Predicted effects of mutations in a minibinder against a YkgJ family protein

The target was a YkgJ family cysteine cluster protein from Geobacteraceae.

Target sequence: MRNSAMPNTPSITNNEDFSLCRACGGECCRTRPGIEAPARFLAAANPAEELARLLASGLWVLDRHYGVPYDPGKGETGDPDRIILYPRPATRRERAEGTLLVVPGAGECVLLGDEGCTLPFAERPRACQALEPASDFACTAAWTRFDAAREWRHHQDTVEGALALLDSRQ

Starting binder sequence: RRRRKRRKLAKKIEILKIAESDLEVIRERIGSGDPDPSQLKELRDVESNMVEWAALMKEYIEKLEKELEEEQ

Computed backbone of the complex, before any changes:
């Protein structure tokens, strides 16, 4: 059986526990905004234009991931010279600073409201949709920044295109 | 061939400089007292990842420098 050729098809199920998340008030949003996946932009007619639109809002930034995900213990080799850029909502500090290309970090998401995330679940970044709720508010990250880097390494042309579009609007 | 390796080496050195500058910023945030415990845990996780990556990058830079030296 050769099912290993199946495309990457993560199934995103709405795991939000409204009682738990309402009681938490958005601890995940207070810690770090979640990274969005390429699939959101690839669904648009022009992915670079869609990403540029998001970044132009002032509520989204490009975060940095250093290197290409690899596992030397599994005999993987590579050239880890890449900085992978991927989009996520800004932290409140980043929004206040007006910085588009940010230093990796942590902080409160600009999309956090009084009762947690202001976005409907279906509109949340992939990383946020992939969180598994926990009663201690230490939700499990099923889709990590390494997963994001593994996907976004193949779409840096989209990121560069979005940056070029933003540059030309000035 | 030698020109391509020189560009590769220069790129790795540049990326390492950027990462070291970012690491300084992250460490300043860790030491500032502003982050809450969850944010601090995330910052330390990012810091640890970057330190490990930087060590691997330095190793690759050394390998490239030796290869260029041997291909003179």
């Amino acid at each position: 059986m050769r099912n290993s050729a199946m495309p990457n098809t993560p199934s995103i199920t709405n795991n939000e526990d409204f009682s738990l998340c309402r009681a938490c008030g958005g601890e995940c949003c207070r810690t770090r905004p979640g990274i969005e996946a390429p699939a959101r932009f690839l669904a648009a007619a022009n992915p670079a234009e869609e990403l540029a639109r998001l970044l132009a809002s002032g509520l989204w930034v490009l975060d940095r991931h250093y290197g290409v995900p690899y596992d030397p213990g599994k005999g993987e080799t590579g050239d880890p010279d890449r900085i992978i850029l991927y989009p996520r909502p800004a932290t409140r500090r980043e929004r206040a600073e007006g910085t588009l290309l940010v230093v990796p970090g942590a902080g409160e998401c600009v999309l956090l409201g009084d009762e947690g995330c202001t976005l409907p679940f279906a509109e949340r970044p992939r990383a946020c949709q992939a969180l598994e709720p926990a009663s201690d508010f230490a939700c499990t990250a099923a889709w990590t920044r390494f997963d994001a880097a593994r996907e976004w390494r193949h779409h840096q042309d989209t990121v560069e295109g979005a940056l070029a579009l933003l540059d030309s609007r000035q | 061939r030698r020109r391509r390796k020189r560009r590769k080496l220069a790129k790795k050195i540049e990326i390492l400089k950027i990462a070291e500058s970012d690491l300084e910023v992250i460490r300043e945030r860790i030491g500032s007292g502003d982050p809450d415990p969850s944010q601090l845990k995330e910052l330390r996780d990012v810091e640890s990842n970057m330190v490990e990556w930087a060590a691997l990058m330095k190793e690759y830079i050394e390998k490239l420098e030796k290869e260029l030296e041997e291909e003179q």

No experimental measurements were used, and all structures and binding effects are computational predictions.

Round 1. The mutation D22L replaced an aspartate in the binder's first helix that formed a salt bridge with target R64, hydrogen-bonded to Y66 and packed against Y66, V103 and P104. It was predicted to be strongly deleterious, and the starting design remained the baseline. The variant could not be placed reliably on the target, probably because leucine can neither pair with arginine nor accept a hydrogen bond.

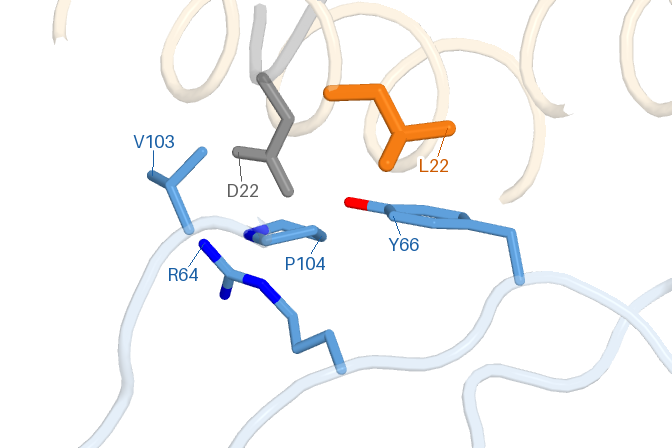
D22L is laid onto the earlier design's pose beside target R64, Y66, V103 and P104, with the old side chain gray, the new one orange and target residues blue. Here and below, any dashes link polar atoms that lie close in one sampled model; the text follows the consensus of the predictions, so the two can differ.

Round 2. I18L and E42F were introduced together. I18 had packed on target Y66 and I83, while E42, in the second helix, had contacted R32 and A106 and formed salt bridges with R32 and R145. The variant was predicted to bind more tightly and became the baseline. L18 now lay against target R64, F42 covered R32, G105 and A106, and binder R29 gained a hydrogen bond to the A106 backbone. New packing may have offset the lost salt bridges, although neither mutation was tested alone.

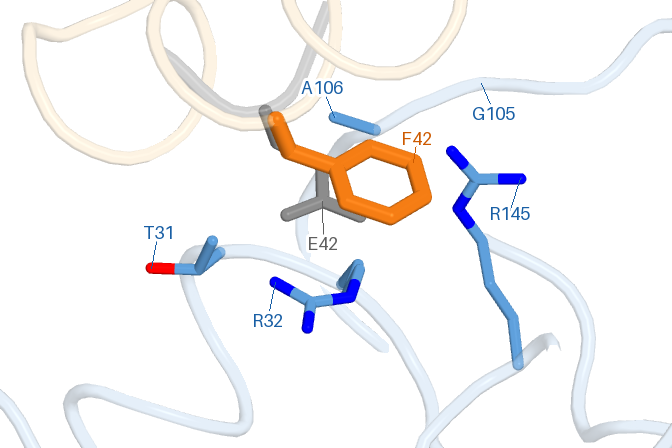
E42F is shown with target T31, R32, G105, A106 and R145.

Round 3. D22F removed the aspartate's bonds to target R64 and Y66 and its contact with V103. The predicted effect was severely deleterious, and the baseline was kept. No dependable binding mode emerged. As with leucine, a nonpolar side chain apparently could not substitute for the carboxylate.

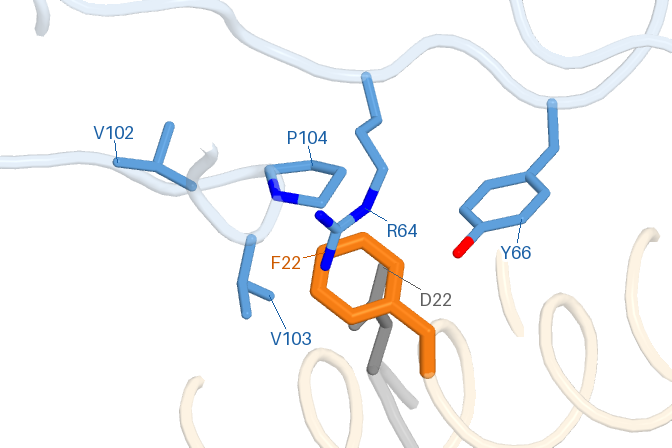
D22F is superimposed on the earlier design's pose near target R64, Y66, V103 and P104.

Round 4. L18Y and Y60W enlarged residues that packed on target R64 and P80, respectively. The pair was predicted to be neutral and was not adopted. Y18 only grazed target Y66, and W60 stayed on P80, so the larger rings seemed to add little useful contact.

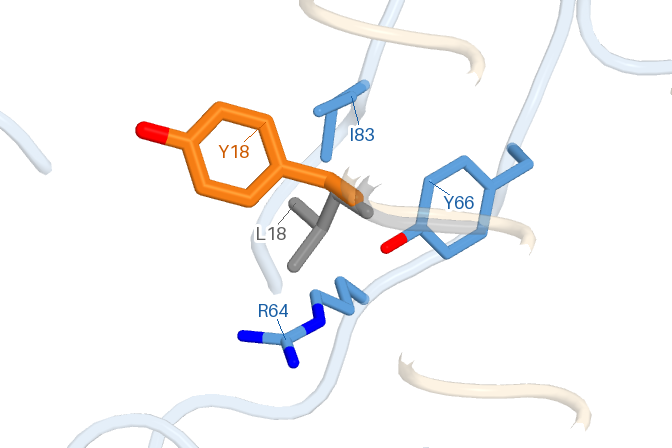
L18Y is shown with target R64, Y66 and I83.

Round 5. F42Y altered the ring lying on target R32, G105 and A106, and M57R replaced a second-helix methionine touching P80 and D81. Predicted binding was essentially unchanged, so the baseline stood. R57 kept P80 and formed a salt bridge with target D81, but Y42 lost A106 and binder Y60 left P80. The gain and losses may have cancelled.

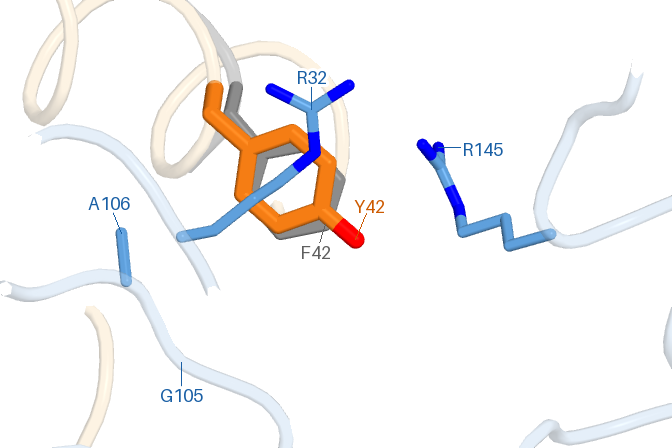
F42Y is shown with target R32, G105, A106 and R145.

Round 6. R29K was combined with L43V. Binder R29 had hydrogen-bonded to the target A106 backbone while lying near the like-charged R93, and L43 had packed on G105 and A106. The variant was predicted to bind far more weakly and was discarded. K29 made no stable contact, V43 retained only A106, and binder I15, L18 and S38 also lost packing. A poorer grip on the target's G105–A106 loop was a plausible cause, with either mutation potentially responsible.

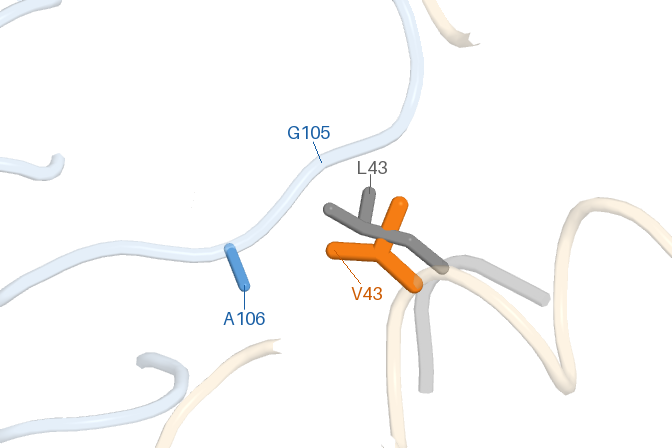
L43V is shown with target G105 and A106.

Round 7. F42D placed a short acidic side chain where phenylalanine had covered target R32, G105 and A106. This was predicted to be deleterious, and F42 stayed. D42 formed a salt bridge with R32 and touched A106, but salt bridges from binder D34 to target R93 and binder D45 to target R145 disappeared. Aspartate probably offered neither the ring's surface nor the reach that had let glutamate engage R145 as well.

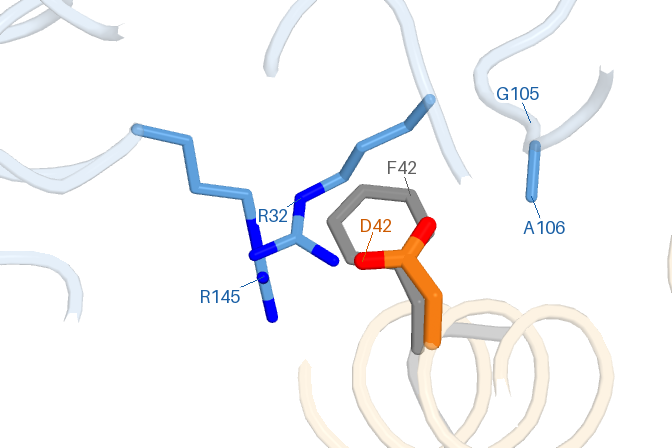
F42D is shown with target R32, G105, A106 and R145.

Round 8. Q39P replaced a second-helix glutamine that hydrogen-bonded to the target R30 backbone and packed on T31 and A106. A strongly deleterious effect was predicted, leaving the baseline in place. The modelled complex had no trustworthy arrangement. Proline cannot donate that hydrogen bond and may also have distorted the helix.

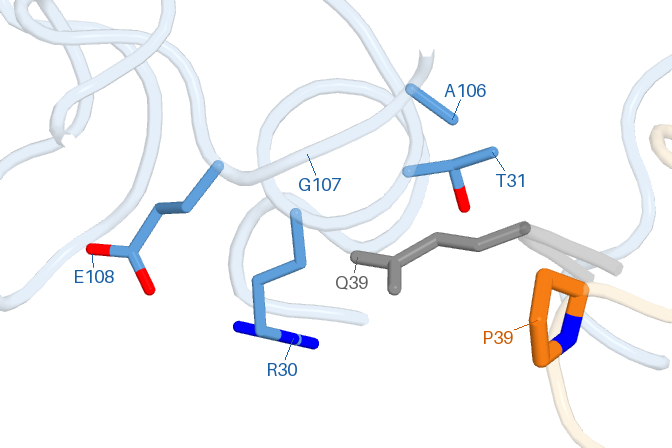
Q39P is laid onto the earlier design's pose near target R30, T31, A106 and G107.

Round 9. Q39L changed the same glutamine, and N49S shortened a residue resting on target F146. Much weaker binding was predicted, and the pair was dropped. L39 kept T31 and A106 but lost the bond to R30, while S49 kept F146 and hydrogen-bonded to R145. Binder S38 and F42 also lost packing. Together with round 8, this suggested that the glutamine's hydrogen bond mattered, although N49S may have contributed.

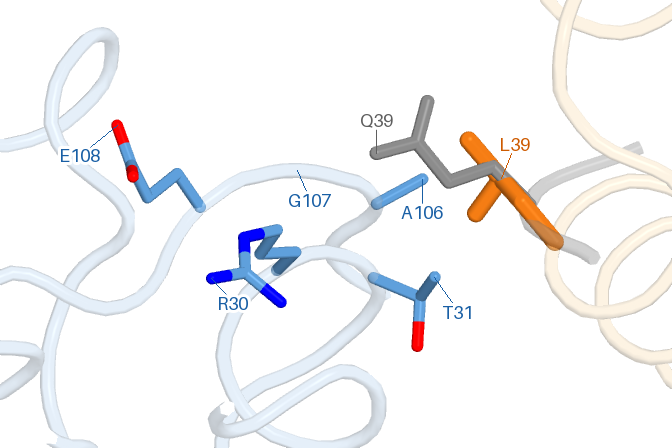
Q39L is shown with target R30, T31, A106 and G107.

Round 10. W53F reduced a second-helix ring that packed on target Y66 and P80 and hydrogen-bonded to the P80 backbone. The mutation was predicted to be beneficial and was carried forward. F53 lost that bond but contacted Y66, G67, P80 and D81, and binder N49 gained a hydrogen bond to the Y66 backbone. The smaller ring probably fitted more closely between the target's Y66 strand and P80 loop.

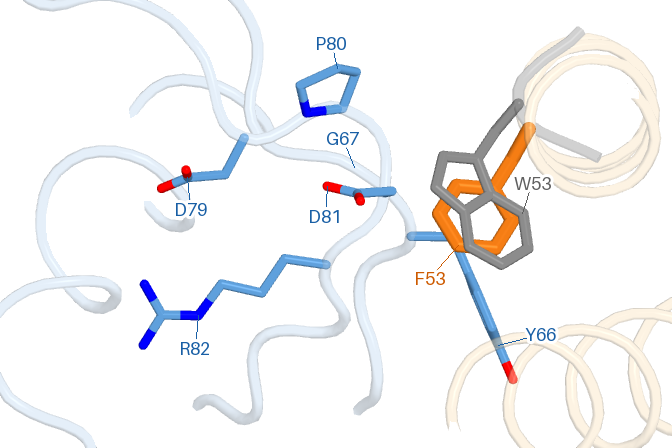
W53F is shown with target Y66, G67, P80 and D81.

Round 11. V25E added a charge at a first-helix position that packed on target V103. Its predicted effect was neutral, and valine was retained. E25 still touched V103, presumably through its methylene groups, and found no charged partner.

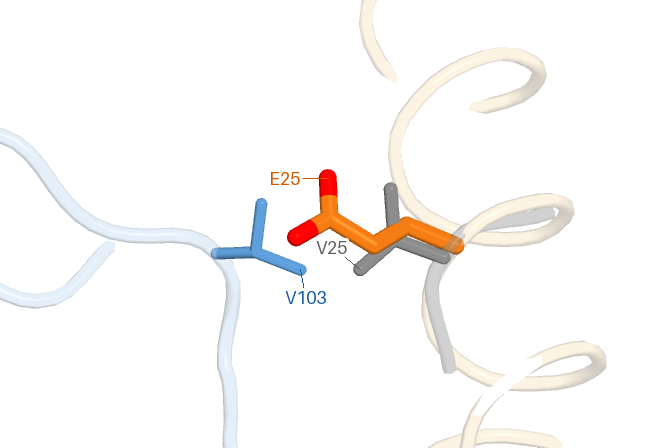
V25E is shown with target V103.

Round 12. A19Y enlarged a first-helix alanine against target Y66, and Y60K replaced a tyrosine on D81. The combination was predicted to bind more weakly and was not kept. Y19 retained Y66 and hydrogen-bonded to the target P80 backbone, and K60 formed salt bridges with D79 and D81. However, binder D22 lost P104, L43 lost G105, and N49 lost its bond to Y66. The bulk at position 19 may have shifted the binder, outweighing the new bonds.

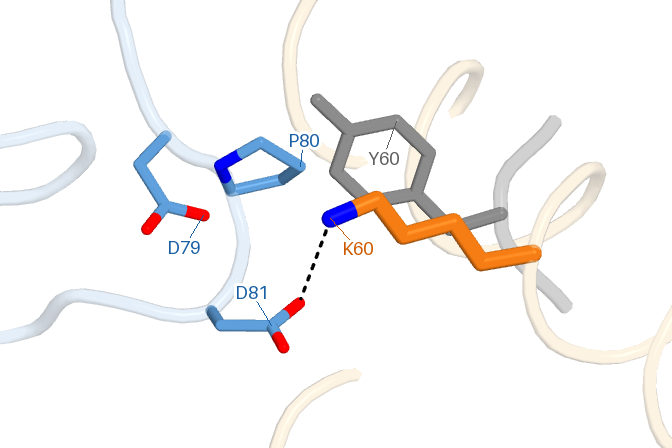
Y60K is shown with target D79, P80 and D81.

Round 13. I15N was paired with F42E, which restored the starting glutamate. I15, in the first helix, had packed on target I83, and F42 on R32, G105, A106 and R145. Tighter binding was predicted, making this the new baseline. N15 kept I83 and added a hydrogen bond to the target D81 backbone, while E42 regained salt bridges with R32 and R145. Binder R29 lost its bond to A106. Both new side chains plausibly suited their polar partners, but their contributions could not be separated.

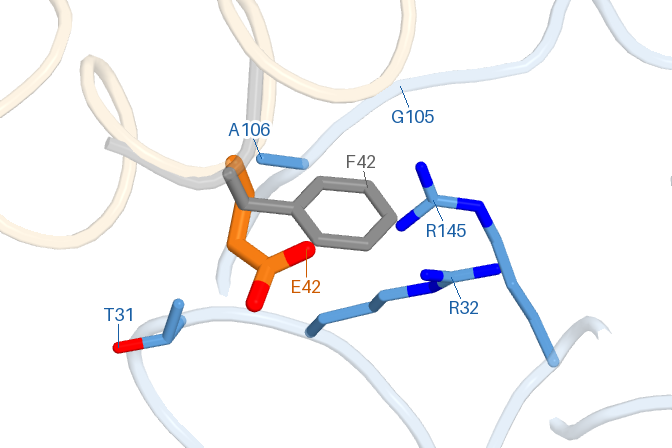
F42E is shown with target T31, R32, G105, A106 and R145.

Round 14. I26F enlarged a first-helix residue packed on target V103. It was predicted to be highly deleterious, and the baseline was unchanged. F26 lay on P104 and G105 instead, and the hydrogen bonds from binder Q39 to target R30 and binder L18 to target Y66 were lost. The ring was probably too bulky to sit against this loop without displacing the binder.

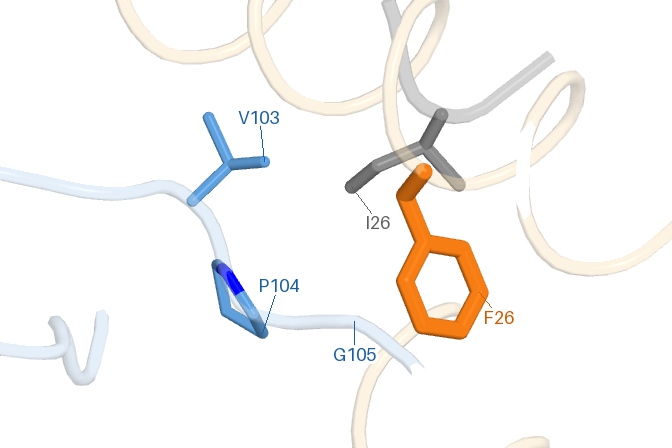
I26F is shown with target V103, P104 and G105.

Round 15. D22L was tried again, now with V46G. D22 still bonded to target R64 and Y66, and V46, in the second helix, packed on P104. The variant was predicted to bind much more weakly and was set aside. L22 merely packed on R64, G46 made no lasting contact, and binder A19 and F53 lost packing. Loss of the aspartate could suffice to explain this, given round 1, though glycine may also have loosened the helix.

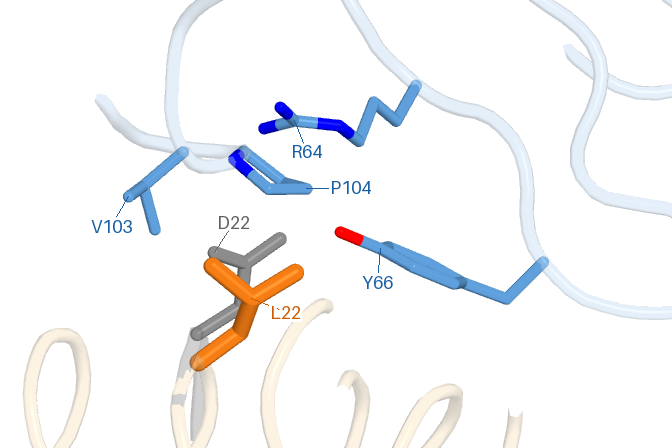
D22L is shown with target R64, Y66, V103 and P104.

Round 16. L56I and Y60F altered second-helix residues touching target P80 and D81, respectively. They were predicted to be neutral and were not carried forward. Both contacts persisted, suggesting tolerance of conservative changes here. The hydrogen bonds of binder N15 and L18 disappeared, so these appeared not to be essential.

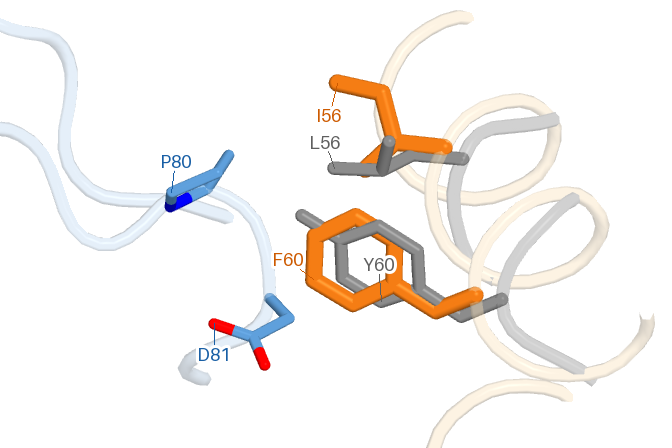
Y60F and L56I are shown with target P80 and D81.

Round 17. R29E reversed a charge lying beside target R93, and F53M replaced the ring contacting Y66, G67, P80, D81 and I83. The prediction was deleterious, and the baseline held. E29 formed a salt bridge with R93, while M53 gained Y70 but lost D81 and I83. Poorer filling of this site may have outweighed the improved charge pairing.

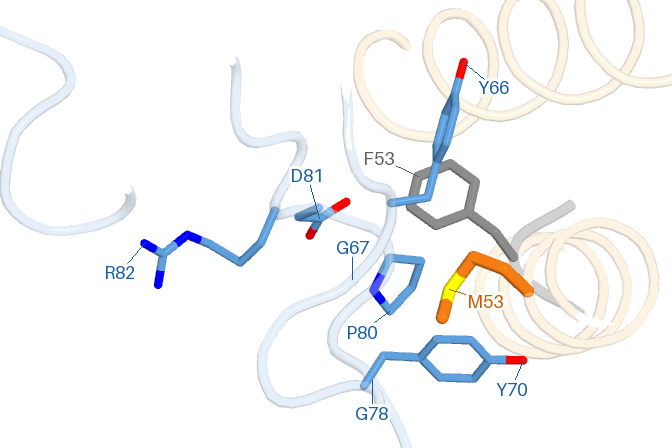
F53M is shown with target Y66, G67, Y70, P80 and D81.

Round 18. N15L removed an asparagine that bonded to the target D81 backbone and touched I83, and F53L replaced the same ring as in round 17. Predicted binding was far weaker, and neither mutation was kept. L15 packed on D81 and I83 without the hydrogen bond. L53 touched only Y66 and Y70, and binder N49 lost its bond to Y66. This again suggested a preference for phenylalanine at position 53, although N15L may have shared the cost.

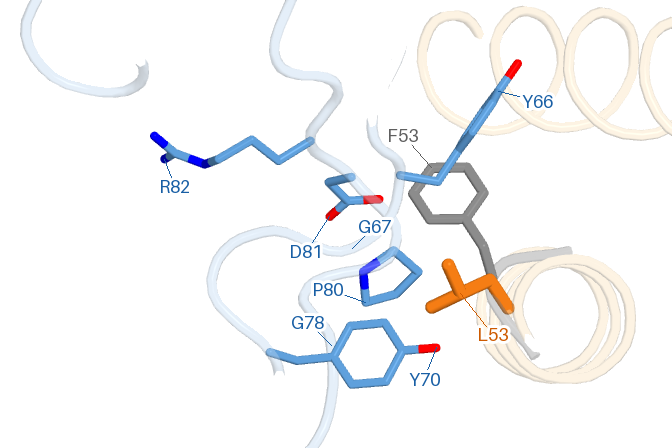
F53L is shown with target Y66, G67, Y70, P80 and D81.

The best design came from round 13 and differed from the start by I15N, I18L and W53F. It was predicted to bind far more tightly than the starting design, with a confidently modelled interface.

Final binder sequence: RRRRKRRKLAKKIENLKLAESDLEVIRERIGSGDPDPSQLKELRDVESNMVEFAALMKEYIEKLEKELEEEQ

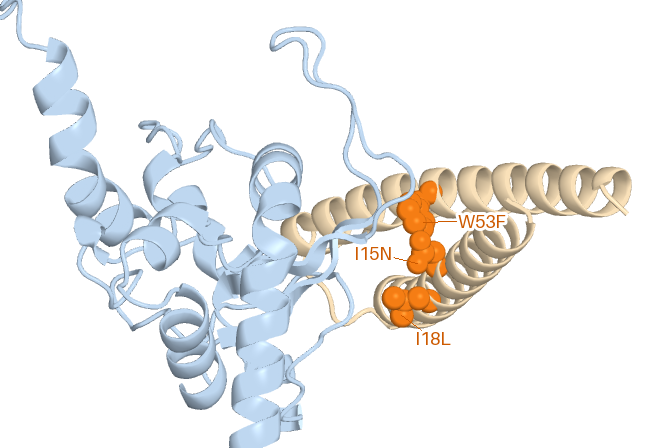
The final complex is shown with the target pale blue, the binder pale orange and the side chains that differ from the start as orange spheres.

Overall, the predictions favored a binder with aspartate at position 22 to pair with target R64 and Y66, glutamine at 39 to reach the R30 backbone, and phenylalanine at 53 between Y66 and the P80–D81 loop. Along the target's V103–A106 loop, they favored keeping the aliphatic I26, L43 and V46, although the last two were changed only in pairs. Binder position 42 accommodated glutamate, which reached target R32 and R145, or an aromatic ring, whereas aspartate fared worse. N15 and L18 each arrived in a beneficial pair, and positions 25, 56, 57 and 60 tolerated some substitution. The predictions argued against nonpolar residues at 22, proline at 39 and a ring at 26, and less directly against leucine at 39, bulk at 19 and aliphatic residues at 53. New salt bridges brought no predicted gain in variants that also lost packing on the target's loops.